# Designing a minibinder for a DUF4286 domain-containing protein

The target is a DUF4286 domain-containing protein from Bacteroidales.

Target sequence: MLVYNITFHVEGEMQADFLRFLKEEYVPQATQRGFVHSPLLHRVLPHAEEEEGCSYAVQFRVKNADRLNFWIEQEGRALARRVVERYGSKVVGFTTVLEEIDLEK

Starting binder sequence: NSSLRAQYANIDFTYTDEPTDTLKRNLRVILRELYRMFNGPSAYIPPESLTDEIIDELFELMREWQETRDIEAIERVFEILEEAAQ

Backbone model:
């Protein structure tokens, strides 16, 4: 199982709207076809220095790399485009891919 | 190193193409967060170390990475971030 992680940073004035967008539009659209599932949403805690704006991590589980690549082609790129179209320069992000390690064996 | 190259290969960035002051301010935050993700929670870049000139260079490298997937571009991003962390 893989975990697809998307970390966003959004300006503070947009925080409430962005959080609503993630919960009500982004996550439902991302999971609608079942290729990615088990969504998690976390706020990224600030470093010891004072926080500017807000950061969020959205995570999905996906069976394997082929399924992830298919989802990126079908949904992921359109979702990223939708984020940029809505928020412009006030949002930035990056993605990482994690491999889930079985703790039970 | 080849293990780091494999980890970097999966990074994708989301940003608008316009290099505004707002974009650069937000890039400072996300790049510091990216650095911590790969180097641990105590990895720290002083905010003043990411000058406007450095952010301009990083943005050009990020665009090159996104467009060409040249691994040297993303490696150079991390090299600059490491230098800024000194």
């Amino acid at each position: 199982m893989l975990v697809y992680n998307i970390t966003f940073h959004v300006e503070g004035e947009m925080q409430a709207d962005f959080l609503r967008f993630l919960k009500e539009e982004y996550v439902p659209q991302a999971t609608q076809r079942g290729f990615v599932h088990s969504p998690l949403l976390h706020r990224v805690l600030p470093h010891a220095e004072e926080e500017e704006g807000c950061s969020y991590a959205v995570q999905f589980r996906v069976k394997n790399a082929d399924r992830l690549n298919f989802w990126i082609e079908q949904e992921g790129r359109a979702l990223a485009r939708r984020v940029v179209e809505r928020y412009g320069s006030k949002v930035v992000g990056f993605t990482t891919v994690l491999e889930e390690i079985d703790l039970e064996k | 190193n080849s293990s780091l190259r494999a980890q970097y290969a999966n990074i994708d960035f989301t940003y608008t193409d316009e290099p505004t002051d707002t974009l650069k301010r937000n890039l400072r935050v996300i790049l510091r967060e990216l650095y911590r993700m790969f180097n641990g929670p105590s990895a720290y870049i002083p905010p003043e170390s990411l000058t406007d000139e450095i952010i301009d260079e990083l943005f050009e490298l990020m665009r090159e990475w996104q467009e060409t997937r040249d691994i040297e571009a993303i490696e150079r991003v991390f090299e600059i971030l490491e230098e800024a962390a000194q």

All structures and outcomes here are model predictions, and none has been checked by experiment.

## The binder's strand and second helix

Does the F13Y+R36Q mutant bind more tightly than the reference, meaning the best design so far, which here is the starting binder?

No, its predicted binding is far weaker. In the binder's strand, F13 rests against target F94, whereas Y13 only grazes G93 and F94. In the second helix, Q36 hydrogen-bonds to target H47, which R36 simply leans on. Binder T14 also loses its packing and backbone hydrogen bond with target G93, and binder T16 leaves target S89. A disturbed strand pairing is a plausible cause, though neither edit is tested alone.

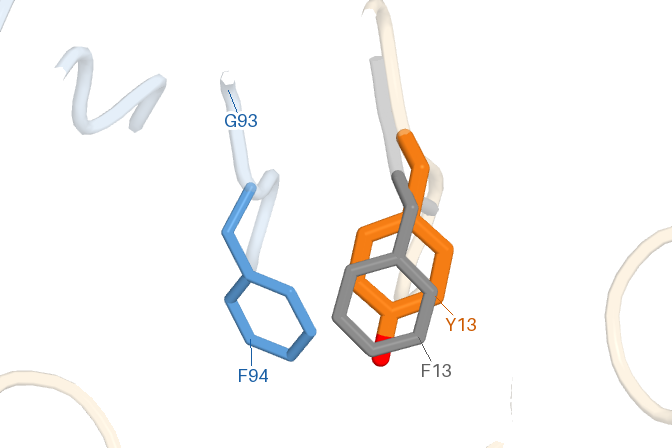
The F13Y edit beside target G93 and F94, with the old side chain in gray, the new one in orange and target residues in blue. Only one of the repeated predictions is pictured each time, with dashes for its possible hydrogen bonds; the discussion ignores those that don't recur across predictions.

Would M37K be expected to raise or lower binding relative to the reference?

Neither; it likely leaves binding unchanged. M37, in the binder's second helix, lies against target F94 and T96, and lysine keeps both contacts, presumably through the hydrocarbon part of its side chain. Binder V29 gains a contact with target E51, but the starting design remains the reference.

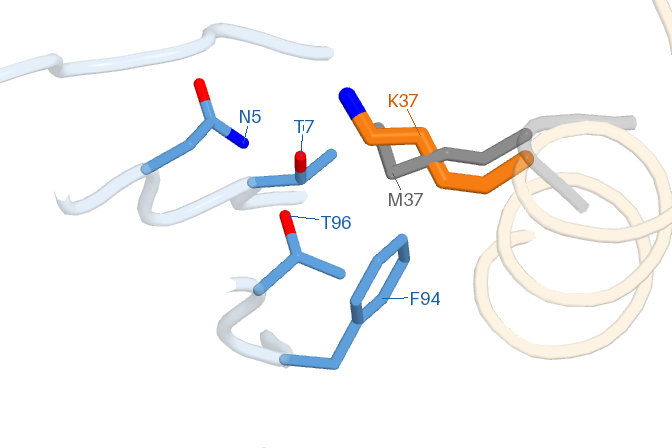
The M37K edit with target N5, T7, F94 and T96.

A colleague thinks the D12Y mutant binds more poorly than the reference. Do the predictions agree?

Yes, it is predicted to bind far more poorly. Binder D12 pairs its backbone with target T95. Y12 pairs with G93 instead and presses against target I6, A80, G93 and T95. Binder T14 loses its own backbone bond to G93, F13 leaves target F94, and Y8 replaces N10 against target V97. The strand appears to slip out of register, perhaps to make room for the bulky ring.

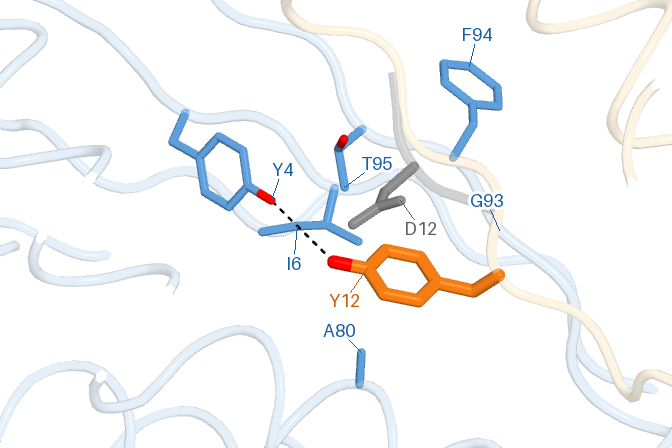
The D12Y edit, with the old binder laid onto the new pose, among target Y4, I6, A80, G93, F94 and T95.

Which word fits the predicted binding of the M37E mutant, stronger or weaker?

Neither; it is about equal to the reference. Glutamate keeps methionine's contact with target F94 and replaces the packing against T96 with a hydrogen bond. Binder R36 also forms a salt bridge with target E51. Since position 37 accepts either charge, it is probably not tightly buried.

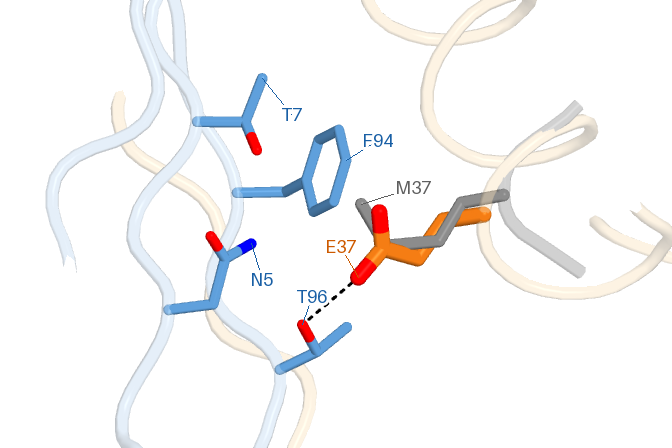
The M37E edit with target N5, T7, F94 and T96.

Is the D12S+Y15I mutant predicted to bind more strongly than the reference?

Yes, it appears to bind more strongly. S12 preserves the backbone hydrogen bonds that D12 makes with target T95. In the loop just past the strand, Y15 only brushes target V84, V91 and V92, while I15 settles against V92. Binder T14 gains target V83, although binder L27 loses V92.

A branched aliphatic side chain may fit these valines better than a ring, and serine removes a charge from the paired strand, but the two effects cannot be separated. This mutant becomes the reference.

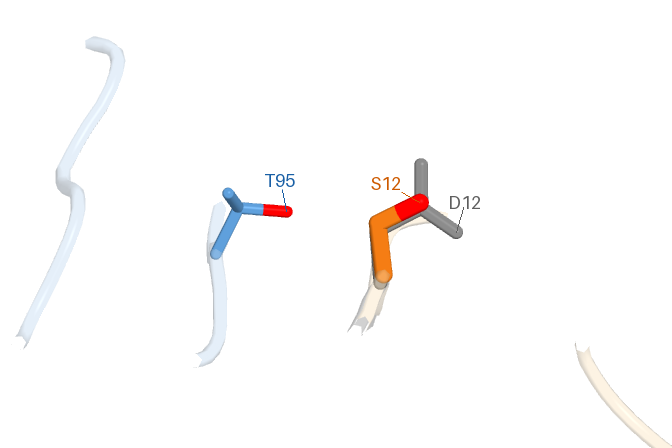
The D12S edit beside target T95.

## The binder's loops and the helix face

Does the S42T mutant bind more tightly than this new reference?

No, predicted binding is essentially unchanged. Position 42 lies in a binder loop, and neither serine nor threonine makes a lasting contact with the target, so the extra methyl group seems to have nothing to engage.

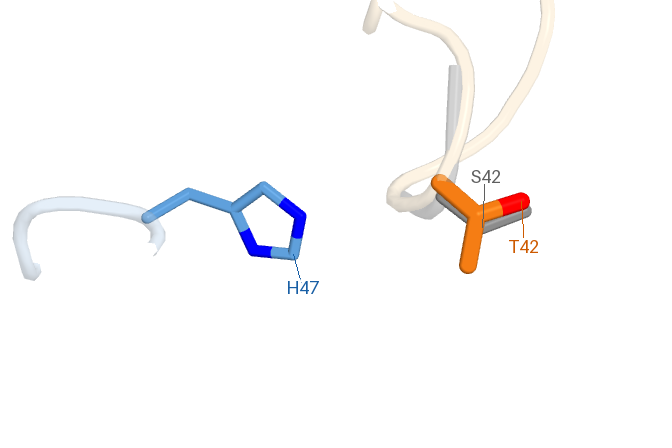
The S42T edit with target H47.

Would I11L be expected to raise or lower binding?

Lower it, most likely. Binder I11, just before the strand, only skims target T95 and T96, whereas L11 sits against F94. New hydrogen bonds also link binder S12 to target T95 and binder T20 to target S89. These added contacts do not explain the decline. Isoleucine's beta-branched shape may better support the extended backbone here, but that is conjecture.

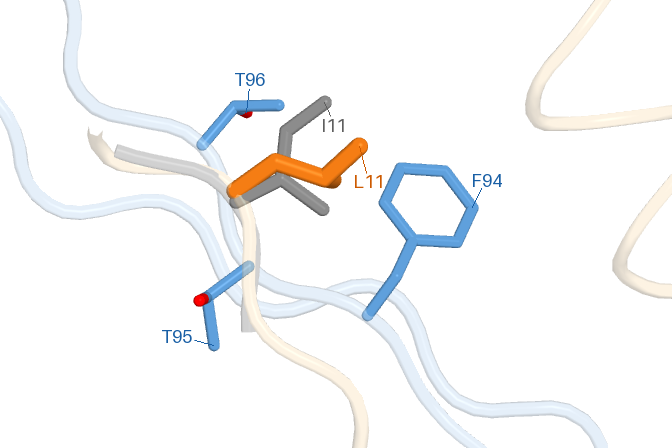
The I11L edit with target F94, T95 and T96.

Is a colleague right to expect the I30T mutant to bind more poorly than the reference?

No, its modelled binding is comparable. From the binder's second helix, I30 covers target T7, F8, V92, G93 and F94, while the smaller threonine reaches only V92 and F94. Binder N26 loses its packing on target V92, and binder Y44 leaves target H47.

Meanwhile, binder T14 gains target F8, and binder R36 forms a salt bridge with target E51, though binder E33 also comes near that like charge. Gains and losses may cancel, so even the broad contact of I30 is not indispensable.

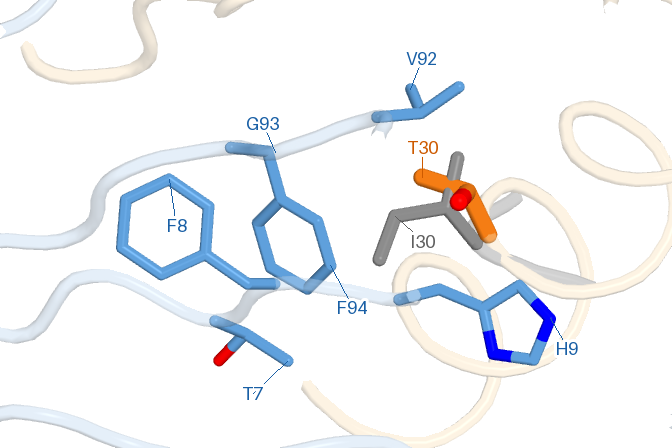
The I30T edit with target T7, F8, H9, V92, G93 and F94.

Is the predicted binding of the T16S+E33R mutant stronger or weaker?

Neither; it about matches the reference. In the binder loop, T16 lies against target G88 and S89, and S16 keeps G88 while hydrogen-bonding to S89. In the helix, R33 retains the hydrogen bond that E33 makes to target S55, packs against V44 and S55, and forms a salt bridge with E51.

Binder T20 gains a hydrogen bond to target S89, and binder Y44 loses target H47. The new polar contacts may achieve little because water competes for the same groups. Neither edit is kept.

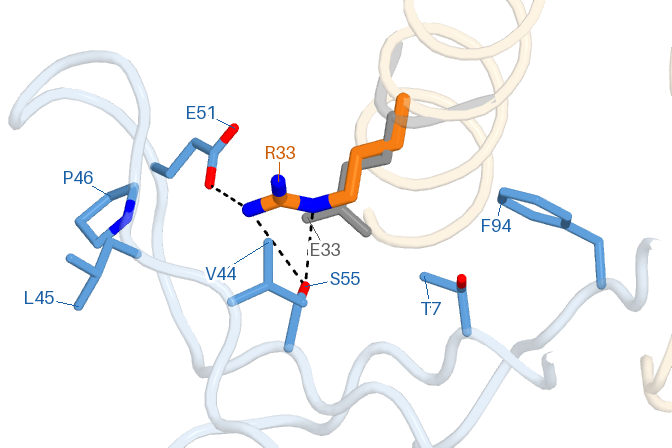
The E33R edit with target T7, V44, L45, P46, E51, S55 and F94.

## Side chains along the strand and helix

Is the T14I mutant predicted to bind more strongly than the reference?

Yes, its binding appears stronger. In the binder's strand, T14 lies against target A80, V83 and G93 and pairs its backbone with G93. Isoleucine preserves all of this and also reaches target F8. It keeps the beta-branching that strands favor while replacing a hydroxyl with hydrocarbon, which probably suits this nonpolar pocket between the target's helix and sheet. Binder T20 also hydrogen-bonds to target S89. T14I joins D12S+Y15I in the reference.

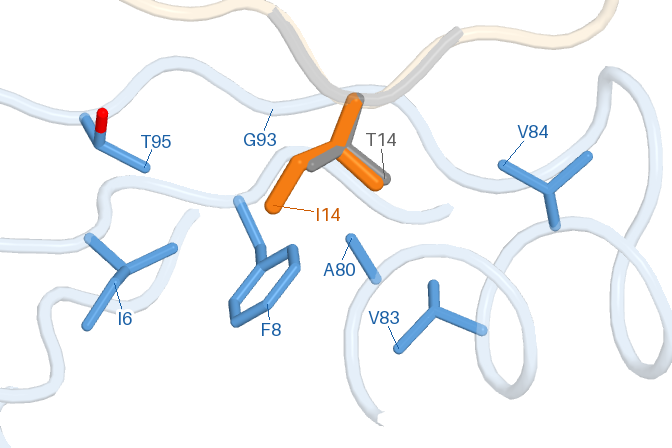
The T14I edit with target I6, F8, A80, V83, V84, G93 and T95.

Does the L23A+M37K mutant bind more tightly than the updated reference?

No, its computed binding is weaker. Both edits lie in the binder's second helix. A23 still touches target S89, as L23 does, and K37 keeps methionine's contacts with target F94 and T96, so the contacts do not account for the loss. M37K alone makes little difference in the starting design, which casts suspicion on L23A without isolating it. Leucine may help support the binder's own fold.

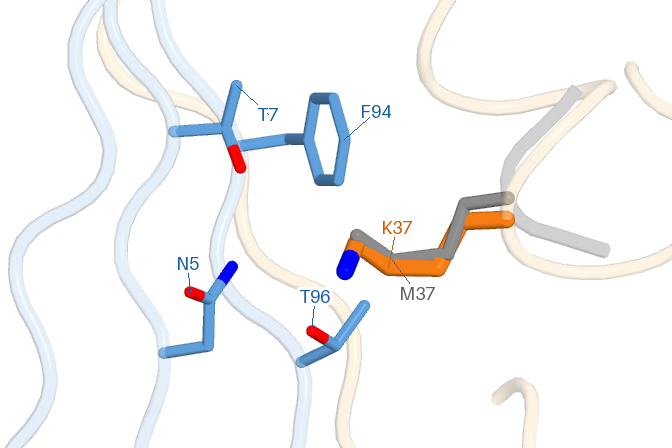
The M37K edit with target N5, T7, F94 and T96.

Would E33L be expected to raise or lower binding?

Neither; binding likely stays where it is. Leucine gives up the hydrogen bond from binder E33 to target S55 and makes only glancing contact with target T7, V44, S55 and F94. Binder N26 gains packing against target E11. The bond to S55 seems dispensable, and leucine finds no snug pocket in its place.

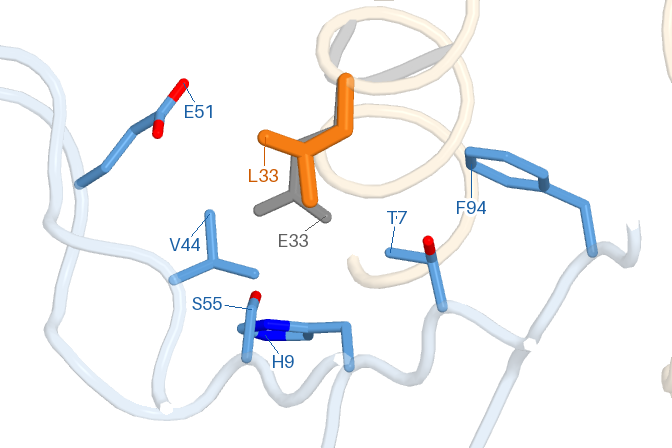
The E33L edit with target T7, H9, V44, E51, S55 and F94.

A colleague expects the I14A mutant to bind more poorly than the reference. Is that borne out?

Yes, its predicted binding is weaker. Alanine keeps the packing and backbone hydrogen bond with target G93 but cannot reach F8, A80 or V83. Binder T20 loses its hydrogen bond to target S89, while binder N26 gains packing against target E11. Isoleucine outperforms both threonine and alanine at position 14, suggesting that filling the nonpolar pocket adds something beyond backbone pairing.

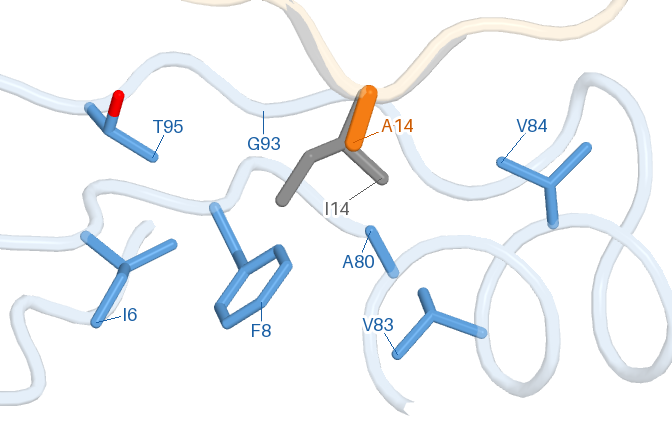
The I14A edit with target I6, F8, A80, V83, V84, G93 and T95.

Is stronger or weaker the word for the T16P+M37K mutant's predicted binding?

Neither; it is about level with the reference. P16 lies against target G88 and S89 just as T16 does, so this binder loop appears to accommodate proline's rigid ring. K37 again preserves the contacts with target F94 and T96. Binder L23 loses touch with target S89 at no evident cost, another hint that any value leucine has there lies elsewhere.

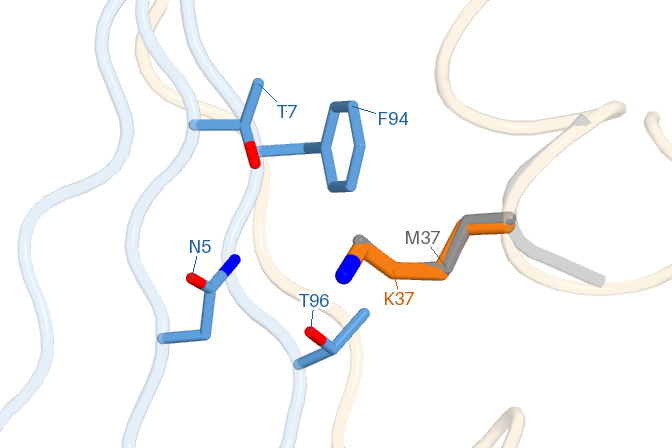
The M37K edit with target N5, T7, F94 and T96.

## The binder's helices and tail

Is the N10G mutant predicted to bind more strongly than the reference?

No, it appears comparable. N10, at the end of the binder's first helix, rests against target V97. Glycine loses that contact but makes a backbone hydrogen bond to target T95, perhaps helped by its flexibility. The exchange seems roughly even.

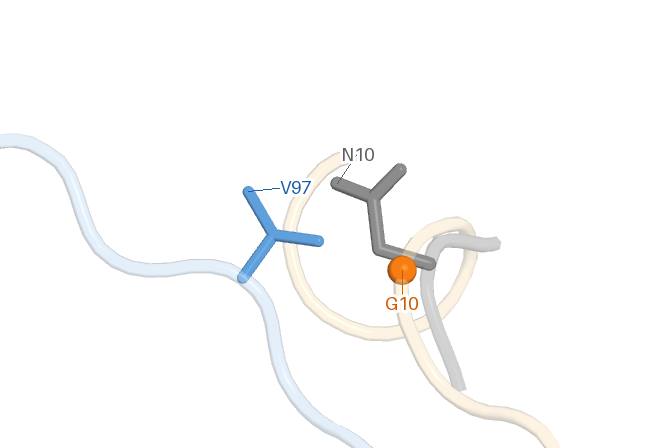
The N10G edit beside target V97.

Does the I30N mutant bind more tightly than the reference?

No, modelled binding is essentially unchanged. Asparagine keeps isoleucine's contacts with target V92, G93 and F94, and trades packing against T7 and F8 for a hydrogen bond to the backbone of T7. Binder N26 loses its hydrogen bond to target E11. Like threonine, asparagine shows that a smaller polar residue is tolerated here, possibly because the site is partly open to water.

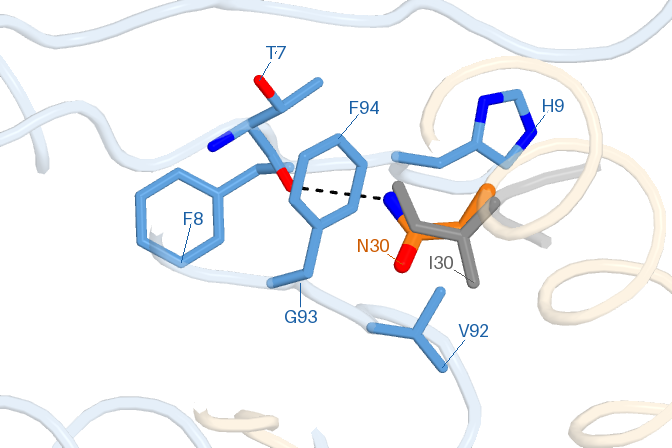
The I30N edit with target T7, F8, H9, V92, G93 and F94.

Would N10G+E33L be expected to raise or lower binding?

Neither; it probably leaves binding unchanged. Each edit behaves as it does alone. G10 exchanges packing on target V97 for a backbone bond to T95, and L33 exchanges the hydrogen bond to target S55 for faint contact with T7, V44, S55 and F94. Combining them reveals no hidden benefit.

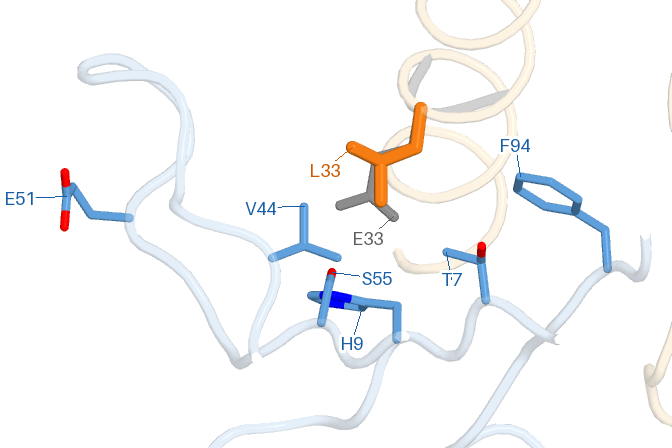
The E33L edit with target T7, H9, V44, E51, S55 and F94.

Is it true, as a colleague suspects, that the E33L+Q86N mutant binds more poorly than the reference?

No, its predicted binding is comparable. L33 again loses the hydrogen bond to target S55 and only grazes the surrounding surface. Position 86 is the binder's C-terminal residue, where neither glutamine nor asparagine holds a contact with the target, so shortening it presumably matters little. The reference stands.

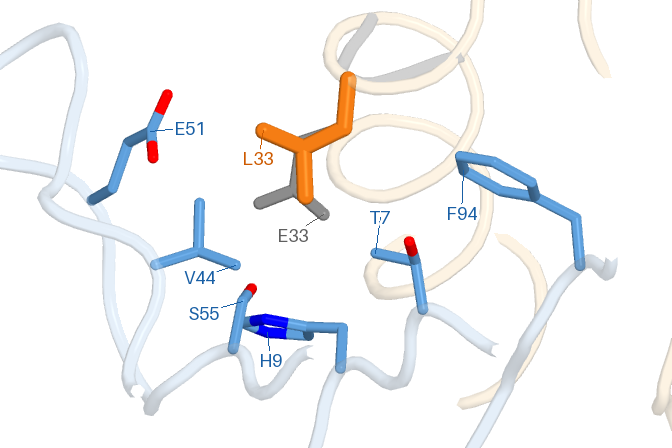
The E33L edit with target T7, H9, V44, E51, S55 and F94.

## What this target wants from a binder

The best design carries D12S+T14I+Y15I. It is predicted to bind better than the starting binder, and its interface is modelled with confidence.

Final binder sequence: NSSLRAQYANISFIITDEPTDTLKRNLRVILRELYRMFNGPSAYIPPESLTDEIIDELFELMREWQETRDIEAIERVFEILEEAAQ

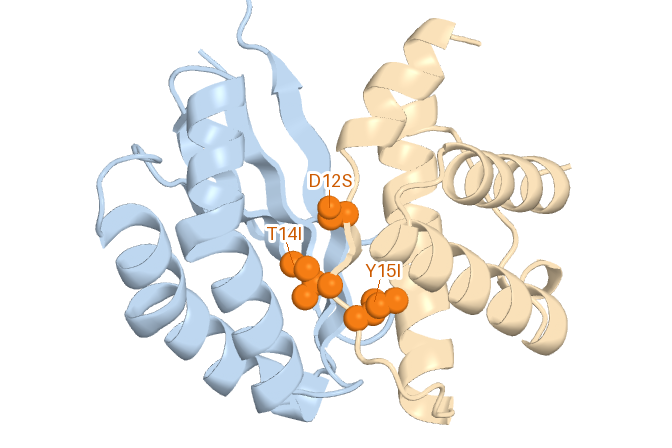
The final complex, with the target in pale blue, the binder in pale orange and the side chains that differ from the start as orange spheres.

Above all, the predictions favor a binder strand paired in register with the target's strand, with binder position 12 bonded to T95 and position 14 to G93. Both mutants with far weaker predicted binding lose the bond between 14 and G93. Position 14 does best with a branched hydrophobic side chain, isoleucine, filling the pocket of target F8, A80 and V83. A small residue at 12 and isoleucine at 15, against target V92, are favored as a pair. Binder F13, against target F94, and binder I11 are best retained.

The binder's second helix covers the neighboring surface, with R25 and N26 engaging target E11 and with I30, L34 and M37 lying on target F94. Positions 30, 33 and 37 tolerate varied chemistry without a predicted gain, as do 10 and 16 on either side of the strand. R25, N26 and L34 are never edited, so their importance is unknown.

The predictions argue against a bulky ring at binder position 12, alanine at 14 and leucine at 11, and against the pairs F13Y+R36Q and L23A+M37K. They give little reason to pursue extra salt bridges to target E51, and favor keeping the strand pairing intact while fitting nonpolar side chains closely around it.